The binder covers a largely helical surface, rich in aromatic and aliphatic side chains, on an XRE family transcriptional regulator from Campylobacterales. It is a 91-residue minibinder that lays its first two helices across this surface.

Target sequence, possibly a single domain: MDTKAFKIKLIEAGLNNQEFAKLSGLNPKSITNWNQEGKFPPAWVEPFLDFYTKAKKYDNLIAAYPKLAQ

Starting binder: SLAFYIRMGINLATKPINTIQKIQKESPQLVKLVDQLLDIADDVLELIDKLLEIAKDEDSDEIKELKKEKKELKKQAKEAKKINKKLKKQQ

Here is the predicted structure of the unmutated complex.
């Protein structure tokens, strides 16, 4: 995934770079380095962002059934 | 290491599968909710497969163990699908 696709996917996930760094366990500087010419987010980044989206979908679904959220 | 992110995926997939098993035991009539949880589980398992493909050159014992855990979760999801299909026909 290129840097433009990464930025779009962050916006779609509702995340900024600092939030993504916290969730992924990365130093924020690593993410800013991906914005440099000739750099790209590592291949794991896209599936990781999709994990976050699925986690939110699960949490939203379960919130409608409080008995199961216990 | 990619093992860290694959482990996160395993933990995430385990949640809907455990919830499905609880529903099928305690509230088996909730067949539409089980379908939604199975969709989430399948999507997460597919994402784990993408990470495992990225990590395929890492022939570590940890990656091998995570592969086994993913395979078990997929088996549990398939069993839950069979149970839910049967329950939908009973309604």

All structures and changes in binding are computed, and no measurement confirms them. Each mutant alters the best binder so far, the incumbent, and is compared with it.

Leu47 to His comes out far behind in the prediction. On binder helix 2, leucine rests against target Pro47, Asp50 and Phe51. Histidine hydrogen-bonds to Asp50 but loses Pro47, suggesting that a polar bond poorly replaces nonpolar packing here.

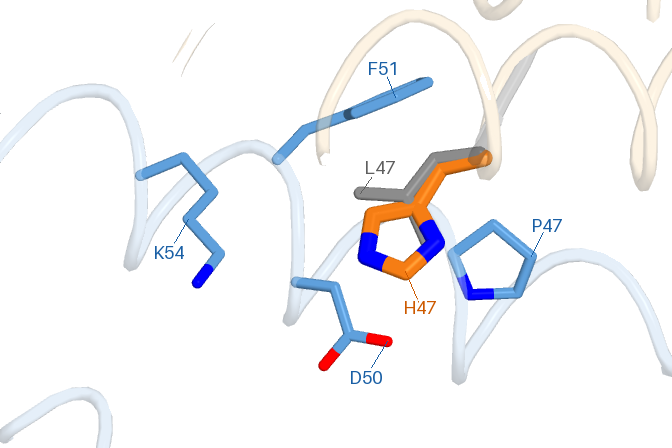
Binder Leu47 to His, with the old side chain gray, the new one orange, and target Pro47, Asp50, Phe51 and Lys54 blue. Only one of the repeated predictions is pictured each time, with dashes for its possible hydrogen bonds; the discussion ignores those that don't recur across predictions.

Ser27 to Asp is about level by the score and is not kept. Neither side chain at this loop position holds a steady target contact. Binder Lys22 gains a hydrogen bond to the backbone of target Lys67, without evident benefit.

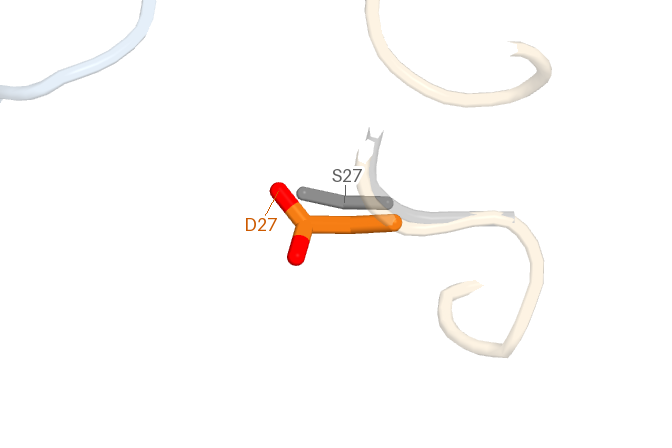
Binder Ser27 to Asp, with no target residue near enough to draw.

Pro16 to His, Leu37 to Glu and Leu47 to Ala together are expected to hurt greatly. His16, on helix 1, still meets target Tyr58, but binder Glu37 and Ile40 lose that ring, and Ala47 loses target Asp50. A charge in a nonpolar patch and thinner packing along helix 2 could both contribute.

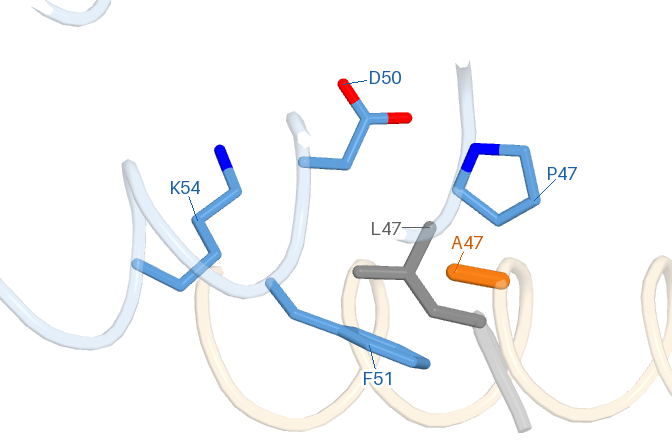
Binder Leu47 to Ala beside target Pro47, Asp50, Phe51 and Lys54.

Leu47 to Phe is far inferior by the score. The mutant cannot be placed reliably on the target, so its contacts are unknown. Hydrophobicity alone seems insufficient, perhaps because a rigid ring fits poorly where leucine meets target Pro47, Asp50 and Phe51.

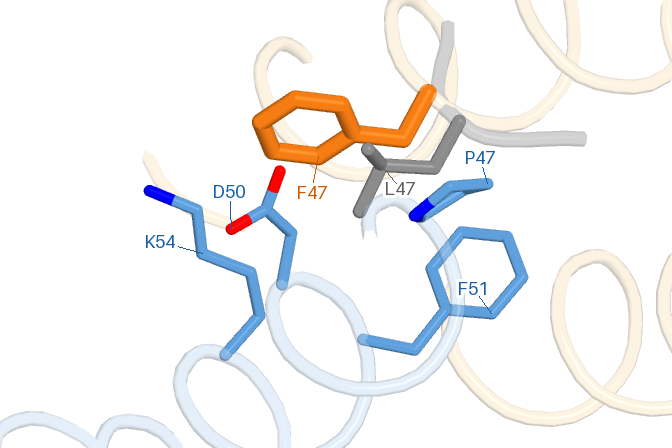
Binder Leu47 to Phe with target Pro47, Asp50, Phe51 and Lys54.

With Leu12 to Phe, Leu33 to Phe and Leu47 to Lys, the mutant comes out behind in the prediction. Phe12, on helix 1, keeps target Phe51 and Ala55; Phe33, on helix 2, adds target Leu68; and Lys47 retains leucine's partners. The contacts do not explain the decline, though placing a charge against target Phe51 may be costly.

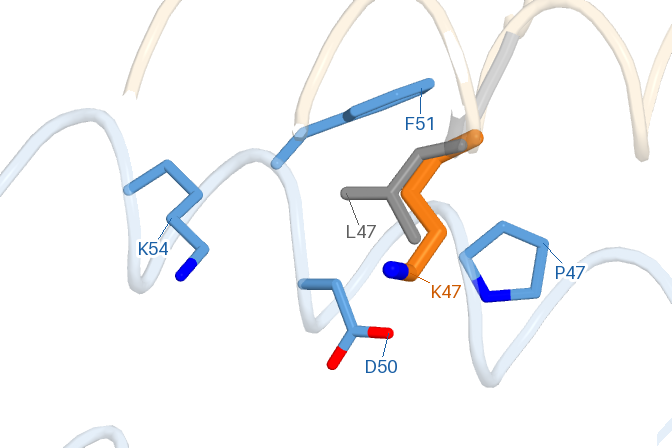
Binder Leu47 to Lys near target Pro47, Asp50, Phe51 and Lys54.

Tyr5 to Leu, Met8 to Glu and Leu37 to Phe are jointly expected to hurt. On helix 1, Leu5 lacks the hydroxyl that bonds to the backbone of target Ser24, and Glu8 gives up methionine's contact with target Phe48. Phe37 additionally reaches target Ile62 and Leu68, apparently without making up for those losses.

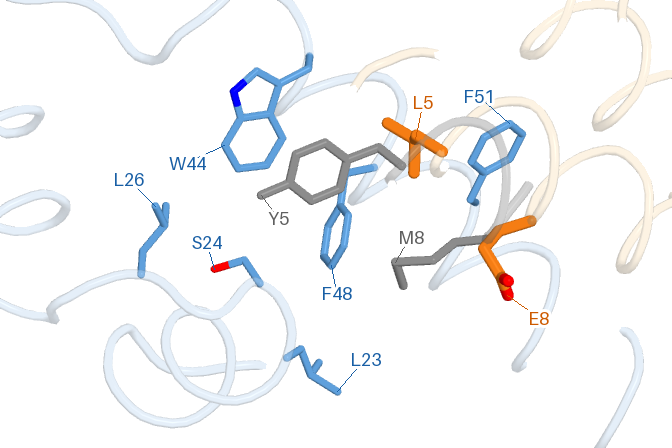
Binder Tyr5 to Leu and Met8 to Glu among target Ser24, Trp44, Phe48 and Phe51.

Leu51 to Arg falls far behind in the prediction. This helix 2 leucine sits against target Trp44, Pro47 and Phe51, whereas the mutant has no dependable binding geometry. That nonpolar cluster probably offers little to compensate a charged group for losing its water.

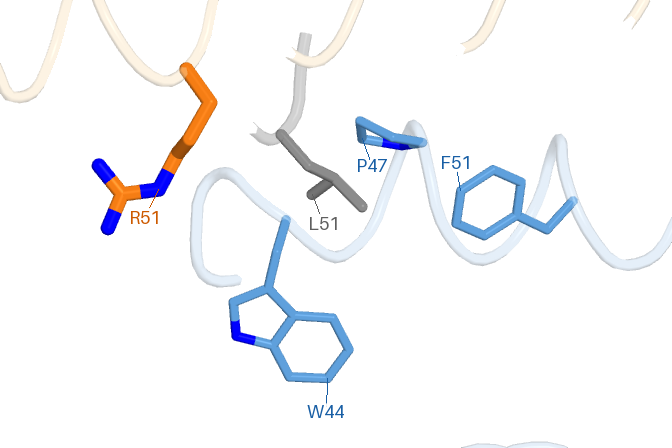
Binder Leu51 to Arg, overlaid on the earlier design's pose, with target Trp44, Pro47 and Phe51.

The combination of Lys15 to Tyr, Gln36 to Glu and Asp43 to Phe is expected to hurt badly. In the incumbent, Lys15 on helix 1 lies against target Tyr58, while on helix 2, Gln36 touches target Leu61 and Asp43 forms a salt bridge with target Lys54. How the mutant sits on the target is unresolved. Losing the salt bridge is a plausible cost, but the three effects cannot be separated.

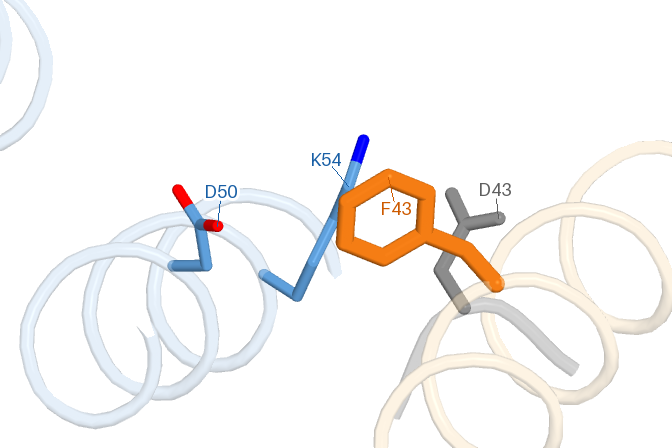
Binder Asp43 to Phe near target Asp50 and Lys54.

Gly9 to Pro is superior by the score and becomes the incumbent. Glycine, on helix 1, only grazes target Phe51, while proline presses its ring against it. Binder Met8 also gains that contact as Val44, Ile48 and Leu51 lose it, and binder Phe4 and Leu12 reach target Ser24 and Lys54, respectively. Proline often disrupts helices, but its compact nonpolar surface seems to outweigh that cost here.

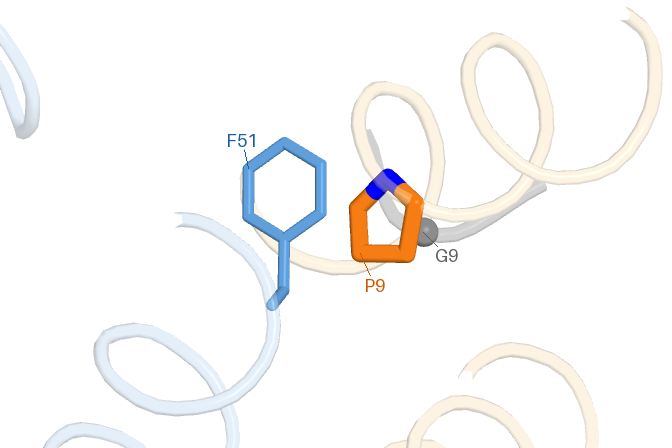
Binder Gly9 to Pro beside target Phe51.

Pro9 to Asn, Ile23 to Leu and Gln36 to Gly give a mutant that is far inferior by the score. The original residues touch target Phe51, Leu68 and Leu61, respectively, and no trustworthy complex emerges after the change. A polar amide at position 9 or a flexible glycine in helix 2 could be responsible.

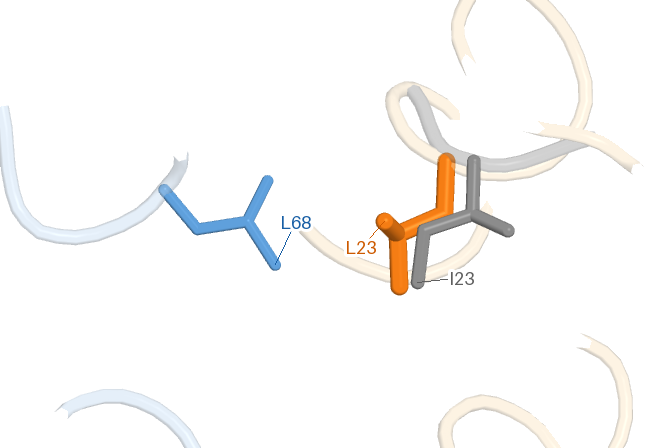
Binder Ile23 to Leu beside target Leu68.

Phe4 to Met, Pro16 to Ile and Ser27 to Asp come out ahead in the prediction, and all three carry forward. Met4 and Ile16 keep target Ser24 and Tyr58, respectively, Asp27 forms a salt bridge with target Lys67, and binder Leu12 shifts from target Lys54 to Tyr58. Asp27 alone makes little predicted difference in the starting design, so the helix 1 mutations may matter more, but neither is isolated.

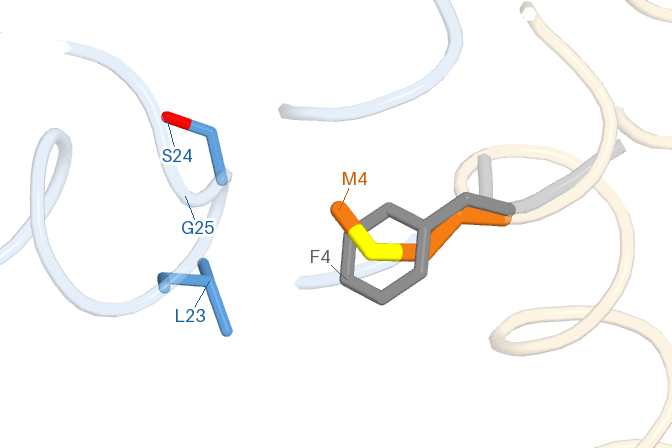
Binder Phe4 to Met with target Leu23, Ser24 and Gly25.

Pro9 to Gly is expected to hurt, so proline stays. Position 9 again scarcely reaches target Phe51, and binder Met8 and Leu12 lose that ring, although Val44 regains it. This reversal supports the inference that proline helps seat helix 1 on the aromatic patch.

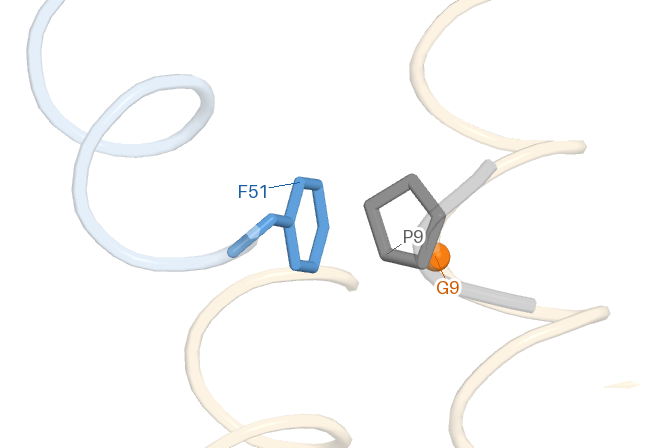
Binder Pro9 to Gly next to target Phe51.

Tyr5 to Phe, Pro9 to Arg and Asp43 to Asn finish far behind in the prediction. The mutant's placement is uncertain. It removes the hydroxyl that bonds to target Ser24, puts a long charged residue at the position facing target Phe51, and neutralizes the partner of target Lys54. Any of these could contribute.

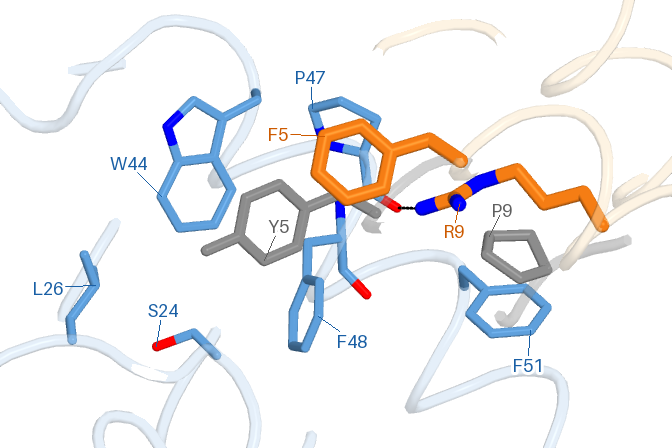
Binder Tyr5 to Phe and Pro9 to Arg among target Ser24, Trp44, Phe48 and Phe51.

Leu2 to Met is expected to make little difference, and leucine stays. Both side chains lean on target Trp44 from the start of helix 1, so either nonpolar shape appears adequate.

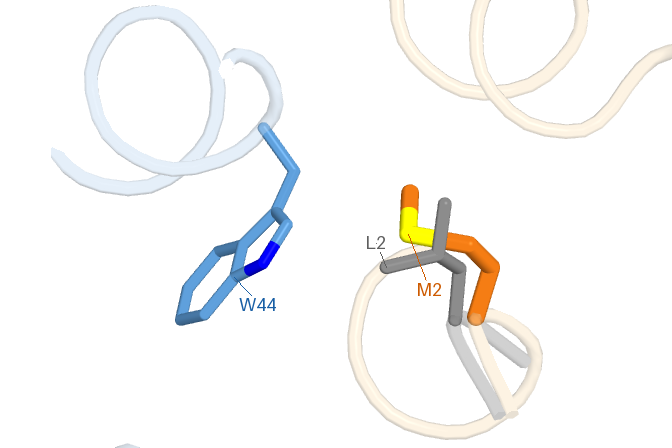
Binder Leu2 to Met beside target Trp44.

Together, Lys15 to Ala, Leu37 to Met and Asp43 to Ile are far inferior by the score. No reliable arrangement is found for the complex. Shortening a side chain that covers target Tyr58 and removing the charge paired with target Lys54 are plausible costs, inseparable from the change at position 37.

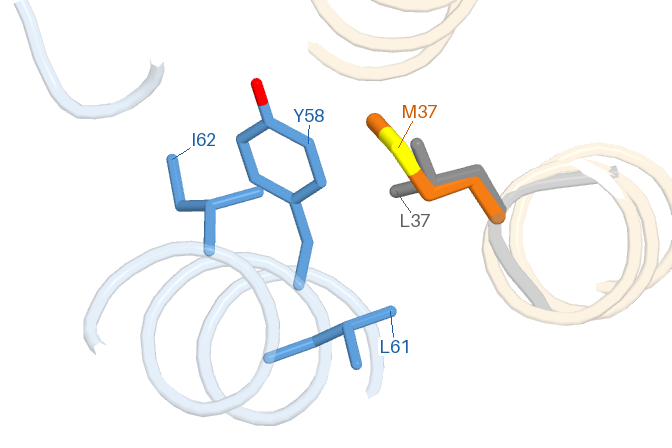
Binder Leu37 to Met, overlaid on the earlier design's pose, with target Tyr58, Leu61 and Ile62.

Asp27 to Phe roughly ties in the prediction and is not adopted. The loop exchanges its salt bridge to target Lys67 for nonpolar contact with target Leu68, suggesting that the bridge is replaceable.

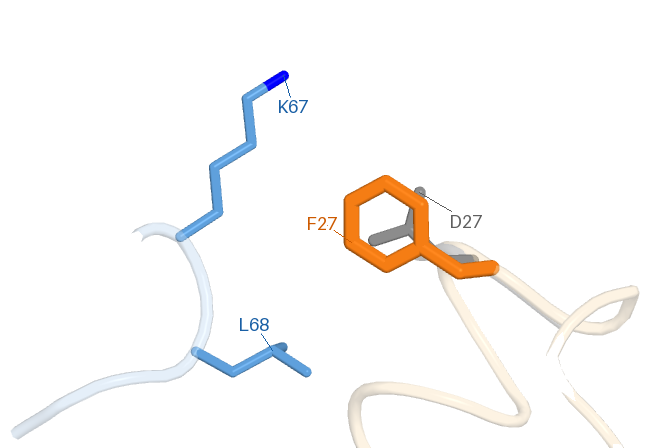
Binder Asp27 to Phe with target Lys67 and Leu68.

Leu12 to Met, Ile16 to Met and Leu37 to Thr are expected to help, and this mutant becomes the incumbent. Met12 keeps target Phe51, Ala55 and Tyr58, while Met16 and Thr37 stay on Tyr58, the threonine releasing target Leu61. Binder Ile40 and Val44 gain target Lys54 and Phe51, respectively, and binder Met4 loses target Ser24. Flexible methionines and a smaller residue 37 may let the helices settle better, but no single mutation can take the credit.

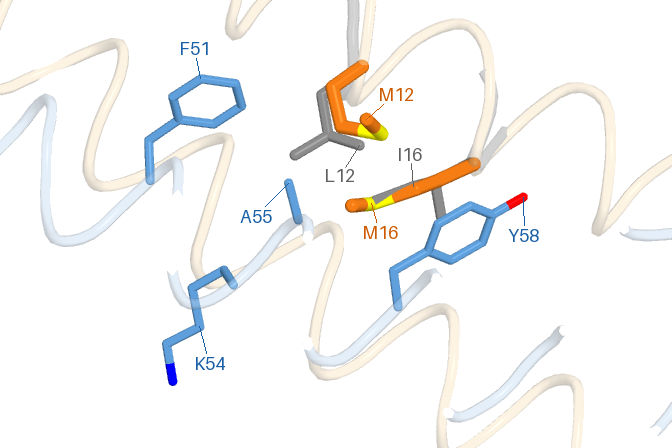
Binder Leu12 to Met and Ile16 to Met with target Phe51, Lys54, Ala55 and Tyr58.

Lys22 to Glu is about even by the score, leaving the incumbent unchanged. This helix 1 position keeps target Leu68 but loses its hydrogen bond to the backbone of target Lys67, and binder Thr19 slips off Leu68. Neither lost contact appears decisive.

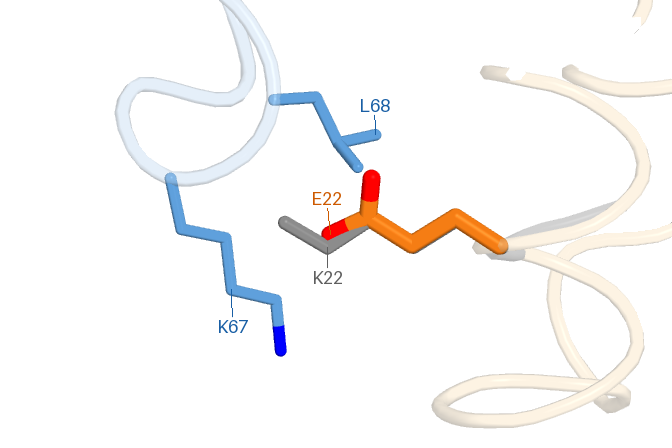
Binder Lys22 to Glu near target Lys67 and Leu68.

The best design carries Met4, Pro9, Met12, Met16, Asp27 and Thr37, and comes out far ahead of the start in the prediction, with a confidently modelled interface.

Final binder: SLAMYIRMPINMATKMINTIQKIQKEDPQLVKLVDQTLDIADDVLELIDKLLEIAKDEDSDEIKELKKEKKELKKQAKEAKKINKKLKKQQ

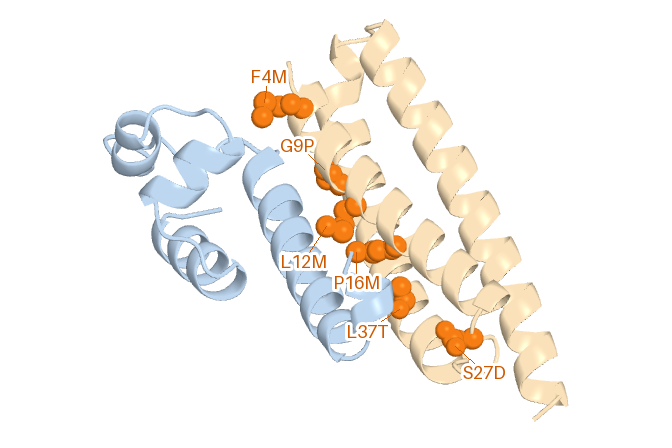
The final complex, with the target pale blue, the binder pale orange and side chains that differ from the start as orange spheres.

The predictions favor nonpolar cover over target Trp44, Phe48, Phe51 and Tyr58. On binder helix 1, that means leucine or methionine at position 2, a hydrogen-bonding tyrosine at 5, compact proline at 9 and methionine at 8. Methionines at 12 and 16 are favored as a set with threonine at 37. On helix 2, the preference is for leucines at 47 and 51, and probably an acid at 43 opposite target Lys54, although that residue is never changed alone. Binder positions 22 and 27 look more tolerant. The changes to avoid are histidine or phenylalanine at 47, arginine at 51 and glycine at 9, and, less certainly, other charged residues facing the aromatic patch.